Q: The site features an exposed tryptophan on a strand of the target, major sperm protein from Strongyloidea nematodes. Here is the target: MALTPNKVTFQCTAEKKPVWSDVRVTNITKDRHSYKVKCTSADIFRVQPPLGFIKPGETGTIRMWFQNKEIPEGHRHYFAIYHIKCAEGKTVKEIWTKSVKPDGVKRIAAVFEKIPENEKK

The starting binder is a nanobody, numbered sequentially along its chain: EVQLVESGGGLVQPGGSLRLSCAASGRTSSNGPYGWFRQAPGKGRELVASIYVAVGITYYPDSVEGRFTISRDNAKRMVYLQMNSLRAEDTAVYYCAASTYESPRYKYDYWGQGTQVTVSS

Predicted starting complex, target first:
């Protein structure tokens, strides 16, 4: 599938406000792909969108959210982007069944940085 | 373009409750967060609640945590602020605000005209 970064960095403020960081995924193949994003903890992360399609040569943007209630100890958190070639005409639910075998997976490590509070309103 | 109209302000005794409403309209509803801000005389605006509707994340500063609740009725395009256990220091003009998905983090682009909340014996 794709060019993806190896890390996504969440810049966390002392106010513990939710933060996000965008991951760009480029489909460098000649085939249309569907993707599904999983994370190590749905309690602390959200993904927007968690499922989608990327046409040949297209770059998709996936927004990774960190709720920032507590910065995790250690460094075992990541997002996994599974992908599979697909033809047009099927929905993501039709493609991503429990029995599906993805063509591959890309892991993106979650990195947390403490920063001074950004612009206030 | 998003238009915001607040309602529900008024005079209430300490310990009382109020529910503020914010009607959101425009060509496209914002996919970014909605927030409630307040501004007391002679002070800057402060965020008291935000909701990131697309991912179901809420945020409250310590000063109102446990007393205020932000919520959204997607069908009615309404954002609410339930304020309980009100104190004199909650007296302020309360503003509804919205951010676009593309806006810089923590910047709210659209604002209502405000609704007065007065907590007095």
């Amino acid at each position: 599938m794709a060019l993806t970064p190896n890390k996504v960095t969440f810049q966390c403020t002392a106010e513990k406000k939710p933060v996000w960081s965008d991951v760009r995924v480029t489909n460098i193949t000649k085939d249309r792909h569907s993707y599904k994003v999983k994370c190590t903890s749905a309690d602390i992360f959200r993904v927007q969108p968690p499922l989608g399609f990327i046409k040949p040569g297209e770059t998709g943007t996936i927004r990774m959210w960190f709720q920032n209630k507590e910065i995790p100890e250690g460094h075992r958190h990541y997002f996994a982007i599974y992908h599979i070639k697909c033809a047009e005409g099927k929905t993501v639910k039709e493609i991503w069944t429990k029995s599906v075998k993805p063509d591959g997976v890309k892991r993106i490590a979650a990195v947390f940085e403490k920063i001074p509070e950004n612009e206030k309103k | 373009e998003v238009q915001l109209v607040e309602s529900g302000g008024g005079l209430v005794q300490p310990g009382g409750s109020l529910r503020l409403s914010c009607a959101a309209s425009g060509r496209t509803s914002s996919n970014g967060p909605y927030g409630w801000f307040r501004q007391a005389p002679g002070k800057g605006r402060e965020l008291v609640a935000s909701i990131y509707v697309a991912v179901g994340i809420t945020y409250y500063p310590d000063s109102v945590e446990g007393r205020f609740t932000i919520s959204r009725d997607n069908a009615k395009r309404m954002v609410y602020l339930q304020m309980n256990s009100l104190r004199a220091e909650d007296t302020a003009v309360y503003y509804c605000a919205a951010s676009t998905y593309e806006s810089p983090r923590y910047k709210y682009d659209y604002w209502g005209q405000g609704t007065q909340v007065t907590v007095s014996s």

How do they meet?

A: That tryptophan, target Trp65, lies with Pro18 and Arg46 under the binder's CDR2 loop, while CDR3 reaches target Lys17, Trp20 and Arg63. All structures and outcomes here are computed predictions, untested by experiment.

Q: The first step is p.Gly56Asp + p.Tyr106Asp. Binder Gly56 has no steady contact; Tyr106 lies against target Lys17 and hydrogen-bonds to Pro18's backbone. Is binding impaired?

A: No, predicted binding is enhanced, and this becomes the baseline. Asp56 grazes target Arg46, and Asp106 grazes Lys17. Opposite charges may help, but neither edit can be credited alone.

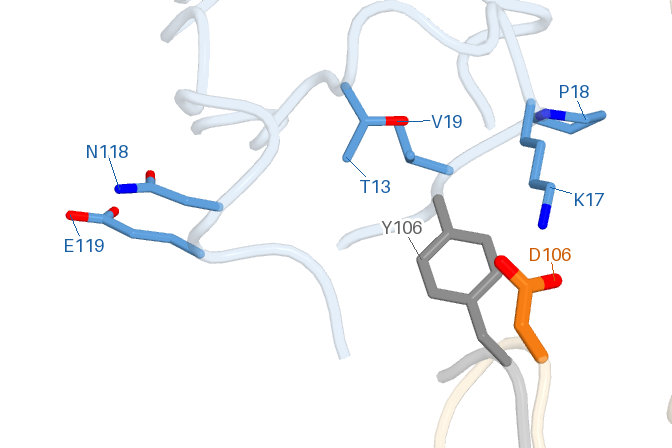
The p.Tyr106Asp edit near target Lys17 and Pro18, with the old side chain gray, the new one orange and target residues blue. Here and below, any dashes link polar atoms that lie close in one sampled model; only those that persist from model to model count as bonds in the text.

Q: Binder Tyr59, in CDR2, hydrogen-bonds to target Glu15's backbone and rests along Lys16, Lys17 and Pro18. Does p.Tyr59Leu reduce the hold?

A: Yes, the predicted hold falls sharply. No reliable pose emerges, perhaps because leucine lacks both the ring and the hydroxyl.

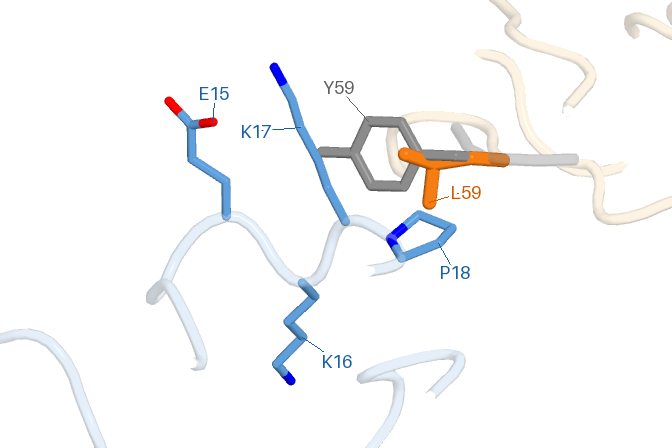
The p.Tyr59Leu edit beside target Glu15 through Pro18.

Q: Binder Tyr52 presses on target Pro18 and Trp65, while Tyr101 brushes Gln48 and Arg63. What does p.Tyr52Leu + p.Tyr101Gln do to the complex?

A: It greatly weakens the modelled complex, leaving its arrangement uncertain. Either lost ring could be responsible.

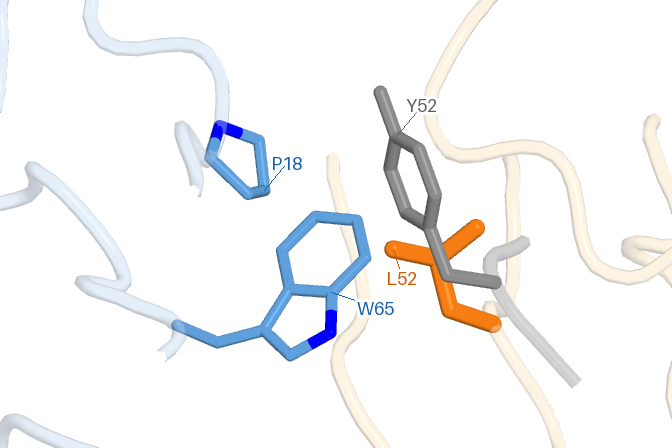
The p.Tyr52Leu edit beside target Pro18 and Trp65.

Q: Binder Arg105, in CDR3, contacts target Pro18 and Trp20 and hydrogen-bonds to Pro18's backbone. Is binding impaired by p.Arg105Val?

A: Yes, in the prediction. Valine only skims Trp20, and its short side chain cannot donate a hydrogen bond.

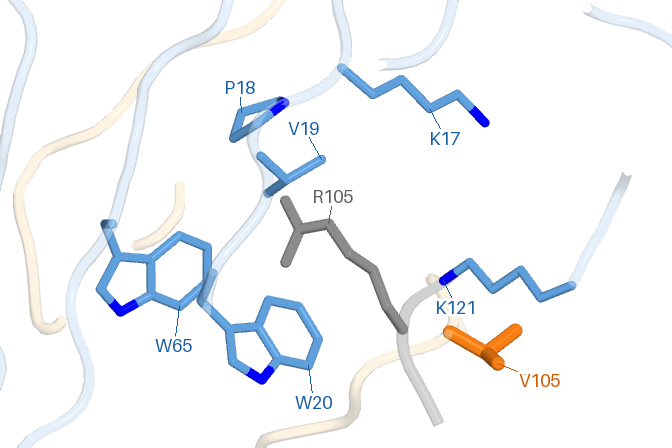
The p.Arg105Val edit near target Pro18 and Trp20.

Q: Does p.Arg105Met, replacing the same arginine, loosen the hold?

A: Yes, the computed hold is reduced. Methionine settles against target Trp65 instead, suggesting that length alone cannot replace arginine's polar tip.

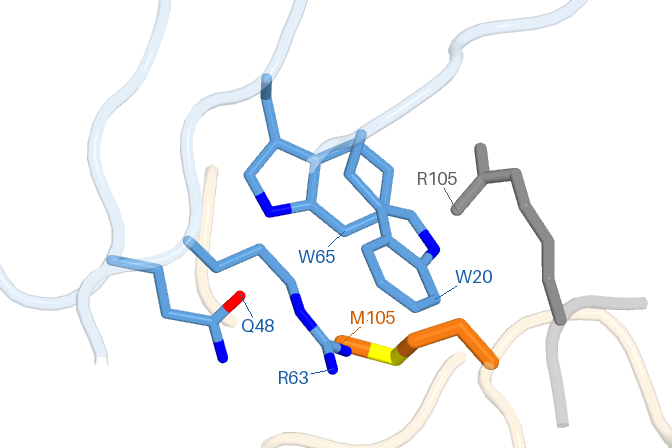
The p.Arg105Met edit near target Trp20 and Trp65, with the old binder laid onto the new pose.

Q: And what does p.Arg105Pro do to the complex?

A: It weakens it, as modelled. Proline sits against target Trp20, but all three replacements lose the hydrogen bond, their likely shared shortcoming.

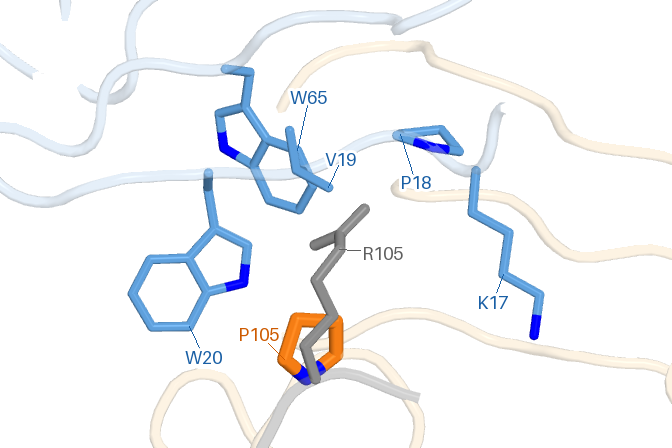
The p.Arg105Pro edit near target Pro18 and Trp20.

Q: Binder Ser29, in CDR1, makes no lasting target contact. Is binding impaired by p.Ser29Asp?

A: Not at all; predicted binding improves, and Asp29 joins the baseline. It makes no steady contact either, though binder Tyr101 now leans on target Arg63. The effect may be indirect, through loop shape or charge.

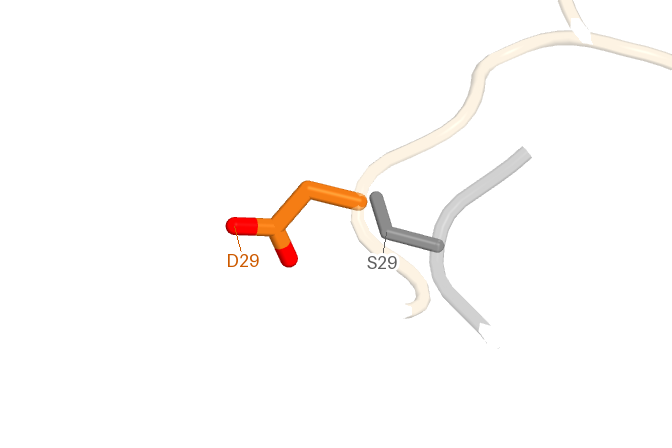
The p.Ser29Asp edit, with no target residue close enough to draw.

Q: Binder Ile57, in CDR2, nestles among target Pro18, Arg46, Trp65 and Gln67. Does p.Ile57Pro reduce the hold?

A: Yes, the expected hold is far weaker, with no dependable pose. Proline probably fills this space poorly and may distort the backbone.

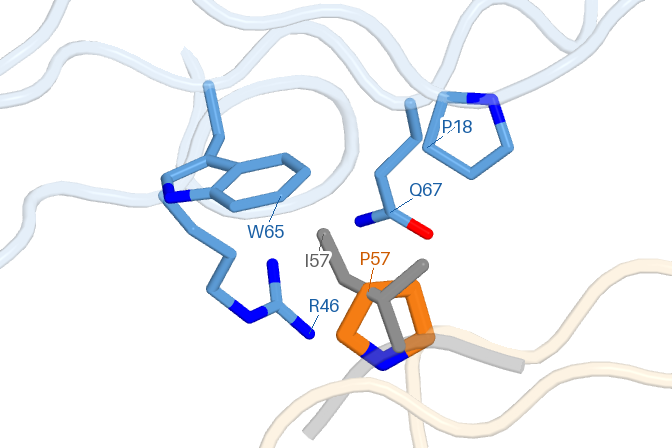
The p.Ile57Pro edit, laid onto the earlier pose, among target Pro18, Arg46, Trp65 and Gln67.

Q: Binder Ser103, in CDR3, lightly touches target Trp20. What does p.Ser103Thr do to the complex?

A: The prediction is a weaker complex. Threonine touches Trp20 just as lightly, so the contacts don't explain it.

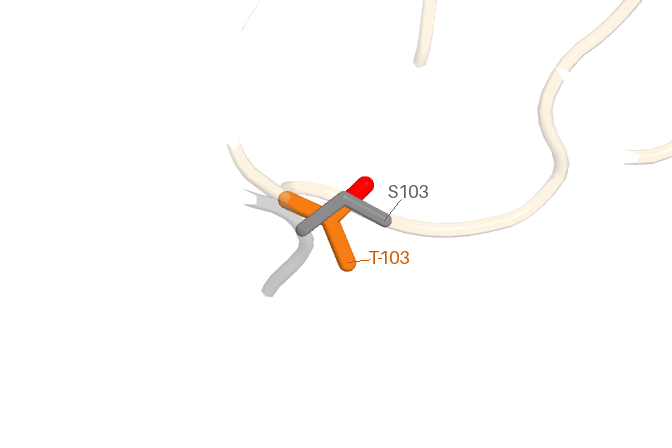
The p.Ser103Thr edit, with no target residue near enough to show.

Q: Binder Ala54 grazes target Gln48, and Ile57 sits in its four-residue niche. Is binding impaired by p.Ala54Leu + p.Ile57Lys?

A: Yes, predicted binding is severely impaired, and the binder's placement is uncertain. Lysine may be repelled by target Arg46, or leucine may crowd the loop.

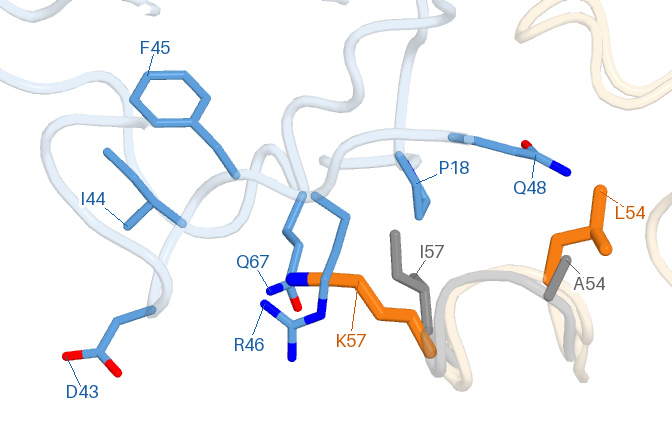
The p.Ala54Leu + p.Ile57Lys edits, laid onto the earlier pose, near target Pro18, Arg46 and Gln48.

Q: Binder Val55 contacts target Arg46, Gln48 and Trp65, and its backbone hydrogen-bonds to Arg46. Does p.Val55Lys + p.Ile57Asn reduce the hold?

A: Yes, the modelled hold drops steeply, and no convincing pose appears. Two hydrophobic residues over Trp65 turn polar, a plausible cause, though their shares cannot be separated.

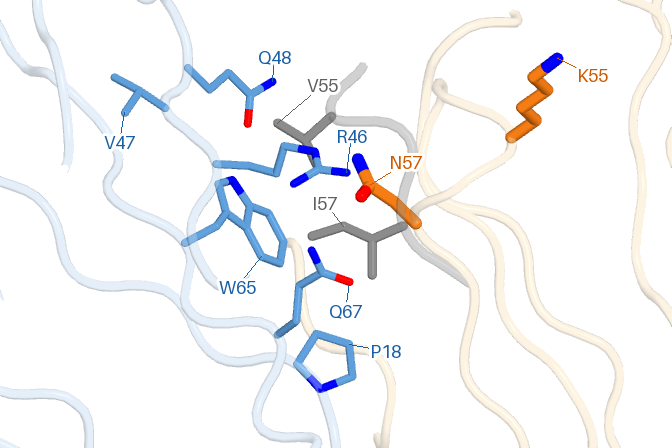
The p.Val55Lys + p.Ile57Asn edits, laid onto the earlier pose, near target Arg46, Gln48 and Trp65.

Q: Binder Asp106 just reaches target Lys17. What does p.Asp106Leu do to the complex?

A: It weakens the computed complex greatly. Leucine finds no steady partner, and binder Arg105 loses a contact with target Val19, although Tyr101 gains one with Trp65. This position may need a polar group.

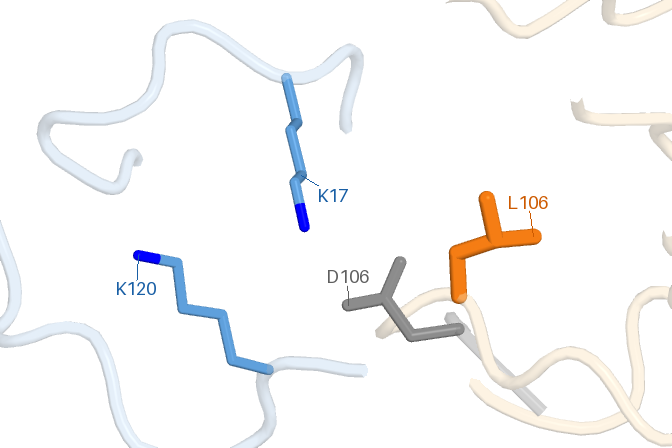
The p.Asp106Leu edit near target Lys17 and Lys120.

Q: Is binding impaired by p.Asp106Tyr, which swaps that aspartate for the starting residue?

A: No, predicted binding is enhanced, and Tyr106 returns to the baseline. It lies against target Lys17 and Pro18 and hydrogen-bonds to Pro18's backbone, apparently combining useful surface with a polar group. That hints that Asp56 drove the first step's gain, though it is never tried alone.

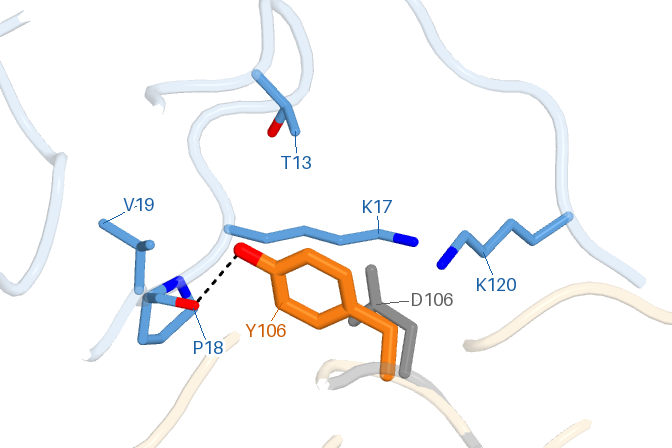
The p.Asp106Tyr edit near target Thr13, Lys17 and Pro18.

Q: Binder Tyr52 still spans target Pro18 and Trp65. Does p.Tyr52Ala reduce the hold?

A: Yes, the predicted hold is much reduced. Alanine keeps only Trp65, and the pose shifts. Binder Asn31 and Pro33 gain contacts with target Gln48 and Trp20 respectively, but Tyr59 and Arg105 lose their hydrogen bonds to the target backbone. The ring seems to set the binder's position.

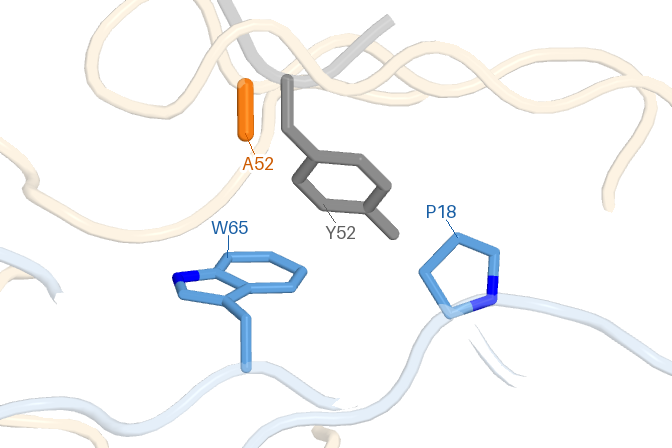
The p.Tyr52Ala edit beside target Pro18 and Trp65.

Q: Binder Gly32, in CDR1, has no consistent target contact. What does p.Gly32Asp do to the complex?

A: It strengthens the modelled complex and enters the baseline. Asp32 has no steady partner either, so contacts offer no explanation. A stiffer loop or distant attraction to the site's lysines and arginines is possible.

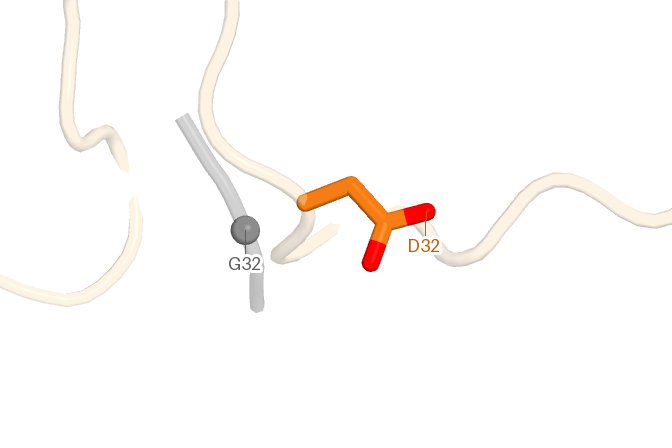
The p.Gly32Asp edit, with no target residue within drawing range.

Q: Binder Tyr101, in CDR3, now rests on target Gln48 and Arg63, with a hydrogen bond from its backbone to Arg63. Is binding impaired by p.Tyr101Trp?

A: Yes, heavily, according to the prediction. Tryptophan keeps both Arg63 interactions but loses Gln48, and binder Tyr106 loses a contact with target Thr13. The bulkier ring may displace CDR3.

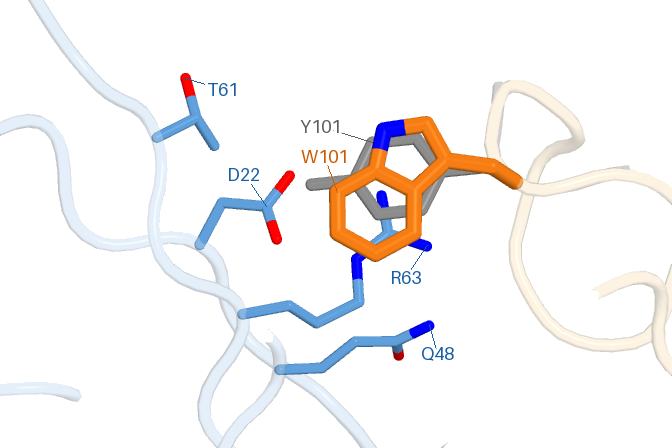
The p.Tyr101Trp edit near target Gln48 and Arg63.

Q: Does p.Ile57Gln, at the binder's contact with target Pro18, Arg46, Trp65 and Gln67, reduce the hold?

A: Yes, the computed hold is far poorer, without a trustworthy pose. Together with the proline result, this suggests the niche needs isoleucine's shape as well as its hydrophobicity.

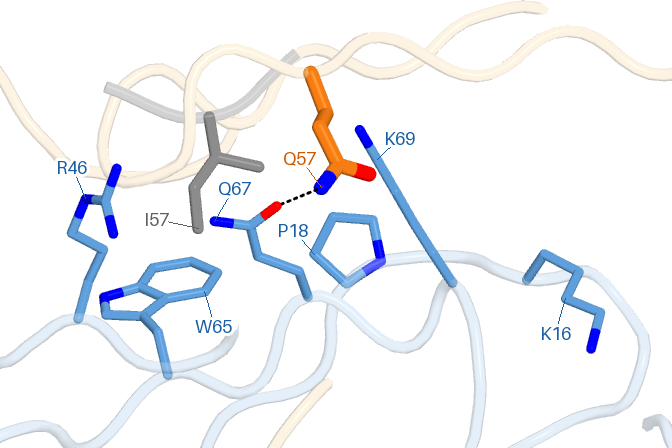
The p.Ile57Gln edit, with target Pro18, Arg46, Trp65 and Gln67.

Q: Binder Tyr59 retains its bond to target Glu15's backbone and its contacts with Lys16 through Pro18. What does p.Tyr59Arg do to the complex?

A: It weakens the predicted complex drastically, and the pose is unresolved. Arginine can donate hydrogen bonds, but like leucine it lacks the aromatic ring, and it brings positive charge toward two lysines.

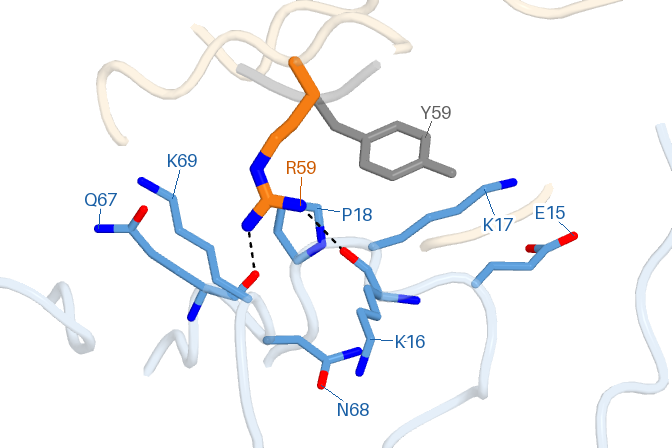
The p.Tyr59Arg edit beside target Glu15 through Pro18.

Q: Which design comes out best?

A: The one carrying p.Ser29Asp + p.Gly32Asp + p.Gly56Asp, with Tyr106 restored. It has a confidently modelled interface and is predicted to bind far better than the start.

Its sequence is: EVQLVESGGGLVQPGGSLRLSCAASGRTDSNDPYGWFRQAPGKGRELVASIYVAVDITYYPDSVEGRFTISRDNAKRMVYLQMNSLRAEDTAVYYCAASTYESPRYKYDYWGQGTQVTVSS

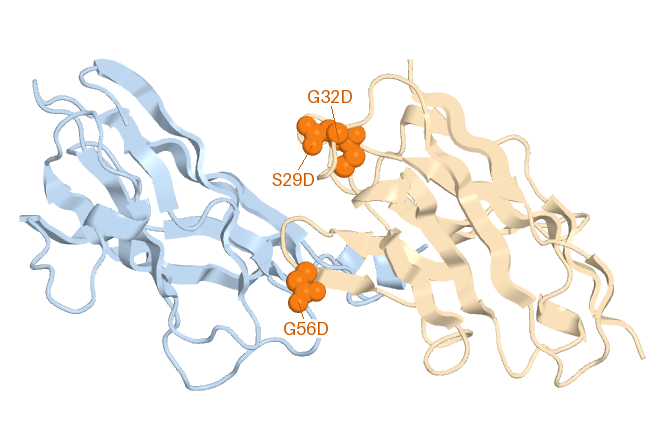
The whole final complex, with the target pale blue, the binder pale orange and side chains that differ from the start as orange spheres.

Q: What does this target want from a binder?

A: The predictions favor a hydrophobic core over target Pro18 and Trp65, built from binder Tyr52's ring and branched Ile57. Val55 also covers Trp65, though it is never edited alone.

Around that core, they favor side chains that both pack and hydrogen-bond to the target's backbone: binder Tyr59 to Glu15, Tyr106 to Pro18, and Arg105 to Trp20 in the final design. Binder Tyr101 suits target Gln48 and Arg63. Aspartates at the binder's periphery are favored at positions 29 and 32, and probably 56, possibly because the site is rich in positive charge.

The predictions argue against shrinking binder Tyr52, putting proline or polar residues at 57, replacing Tyr59's ring, enlarging Tyr101 or Ser103, and using side chains that cannot hydrogen-bond at 105 and 106.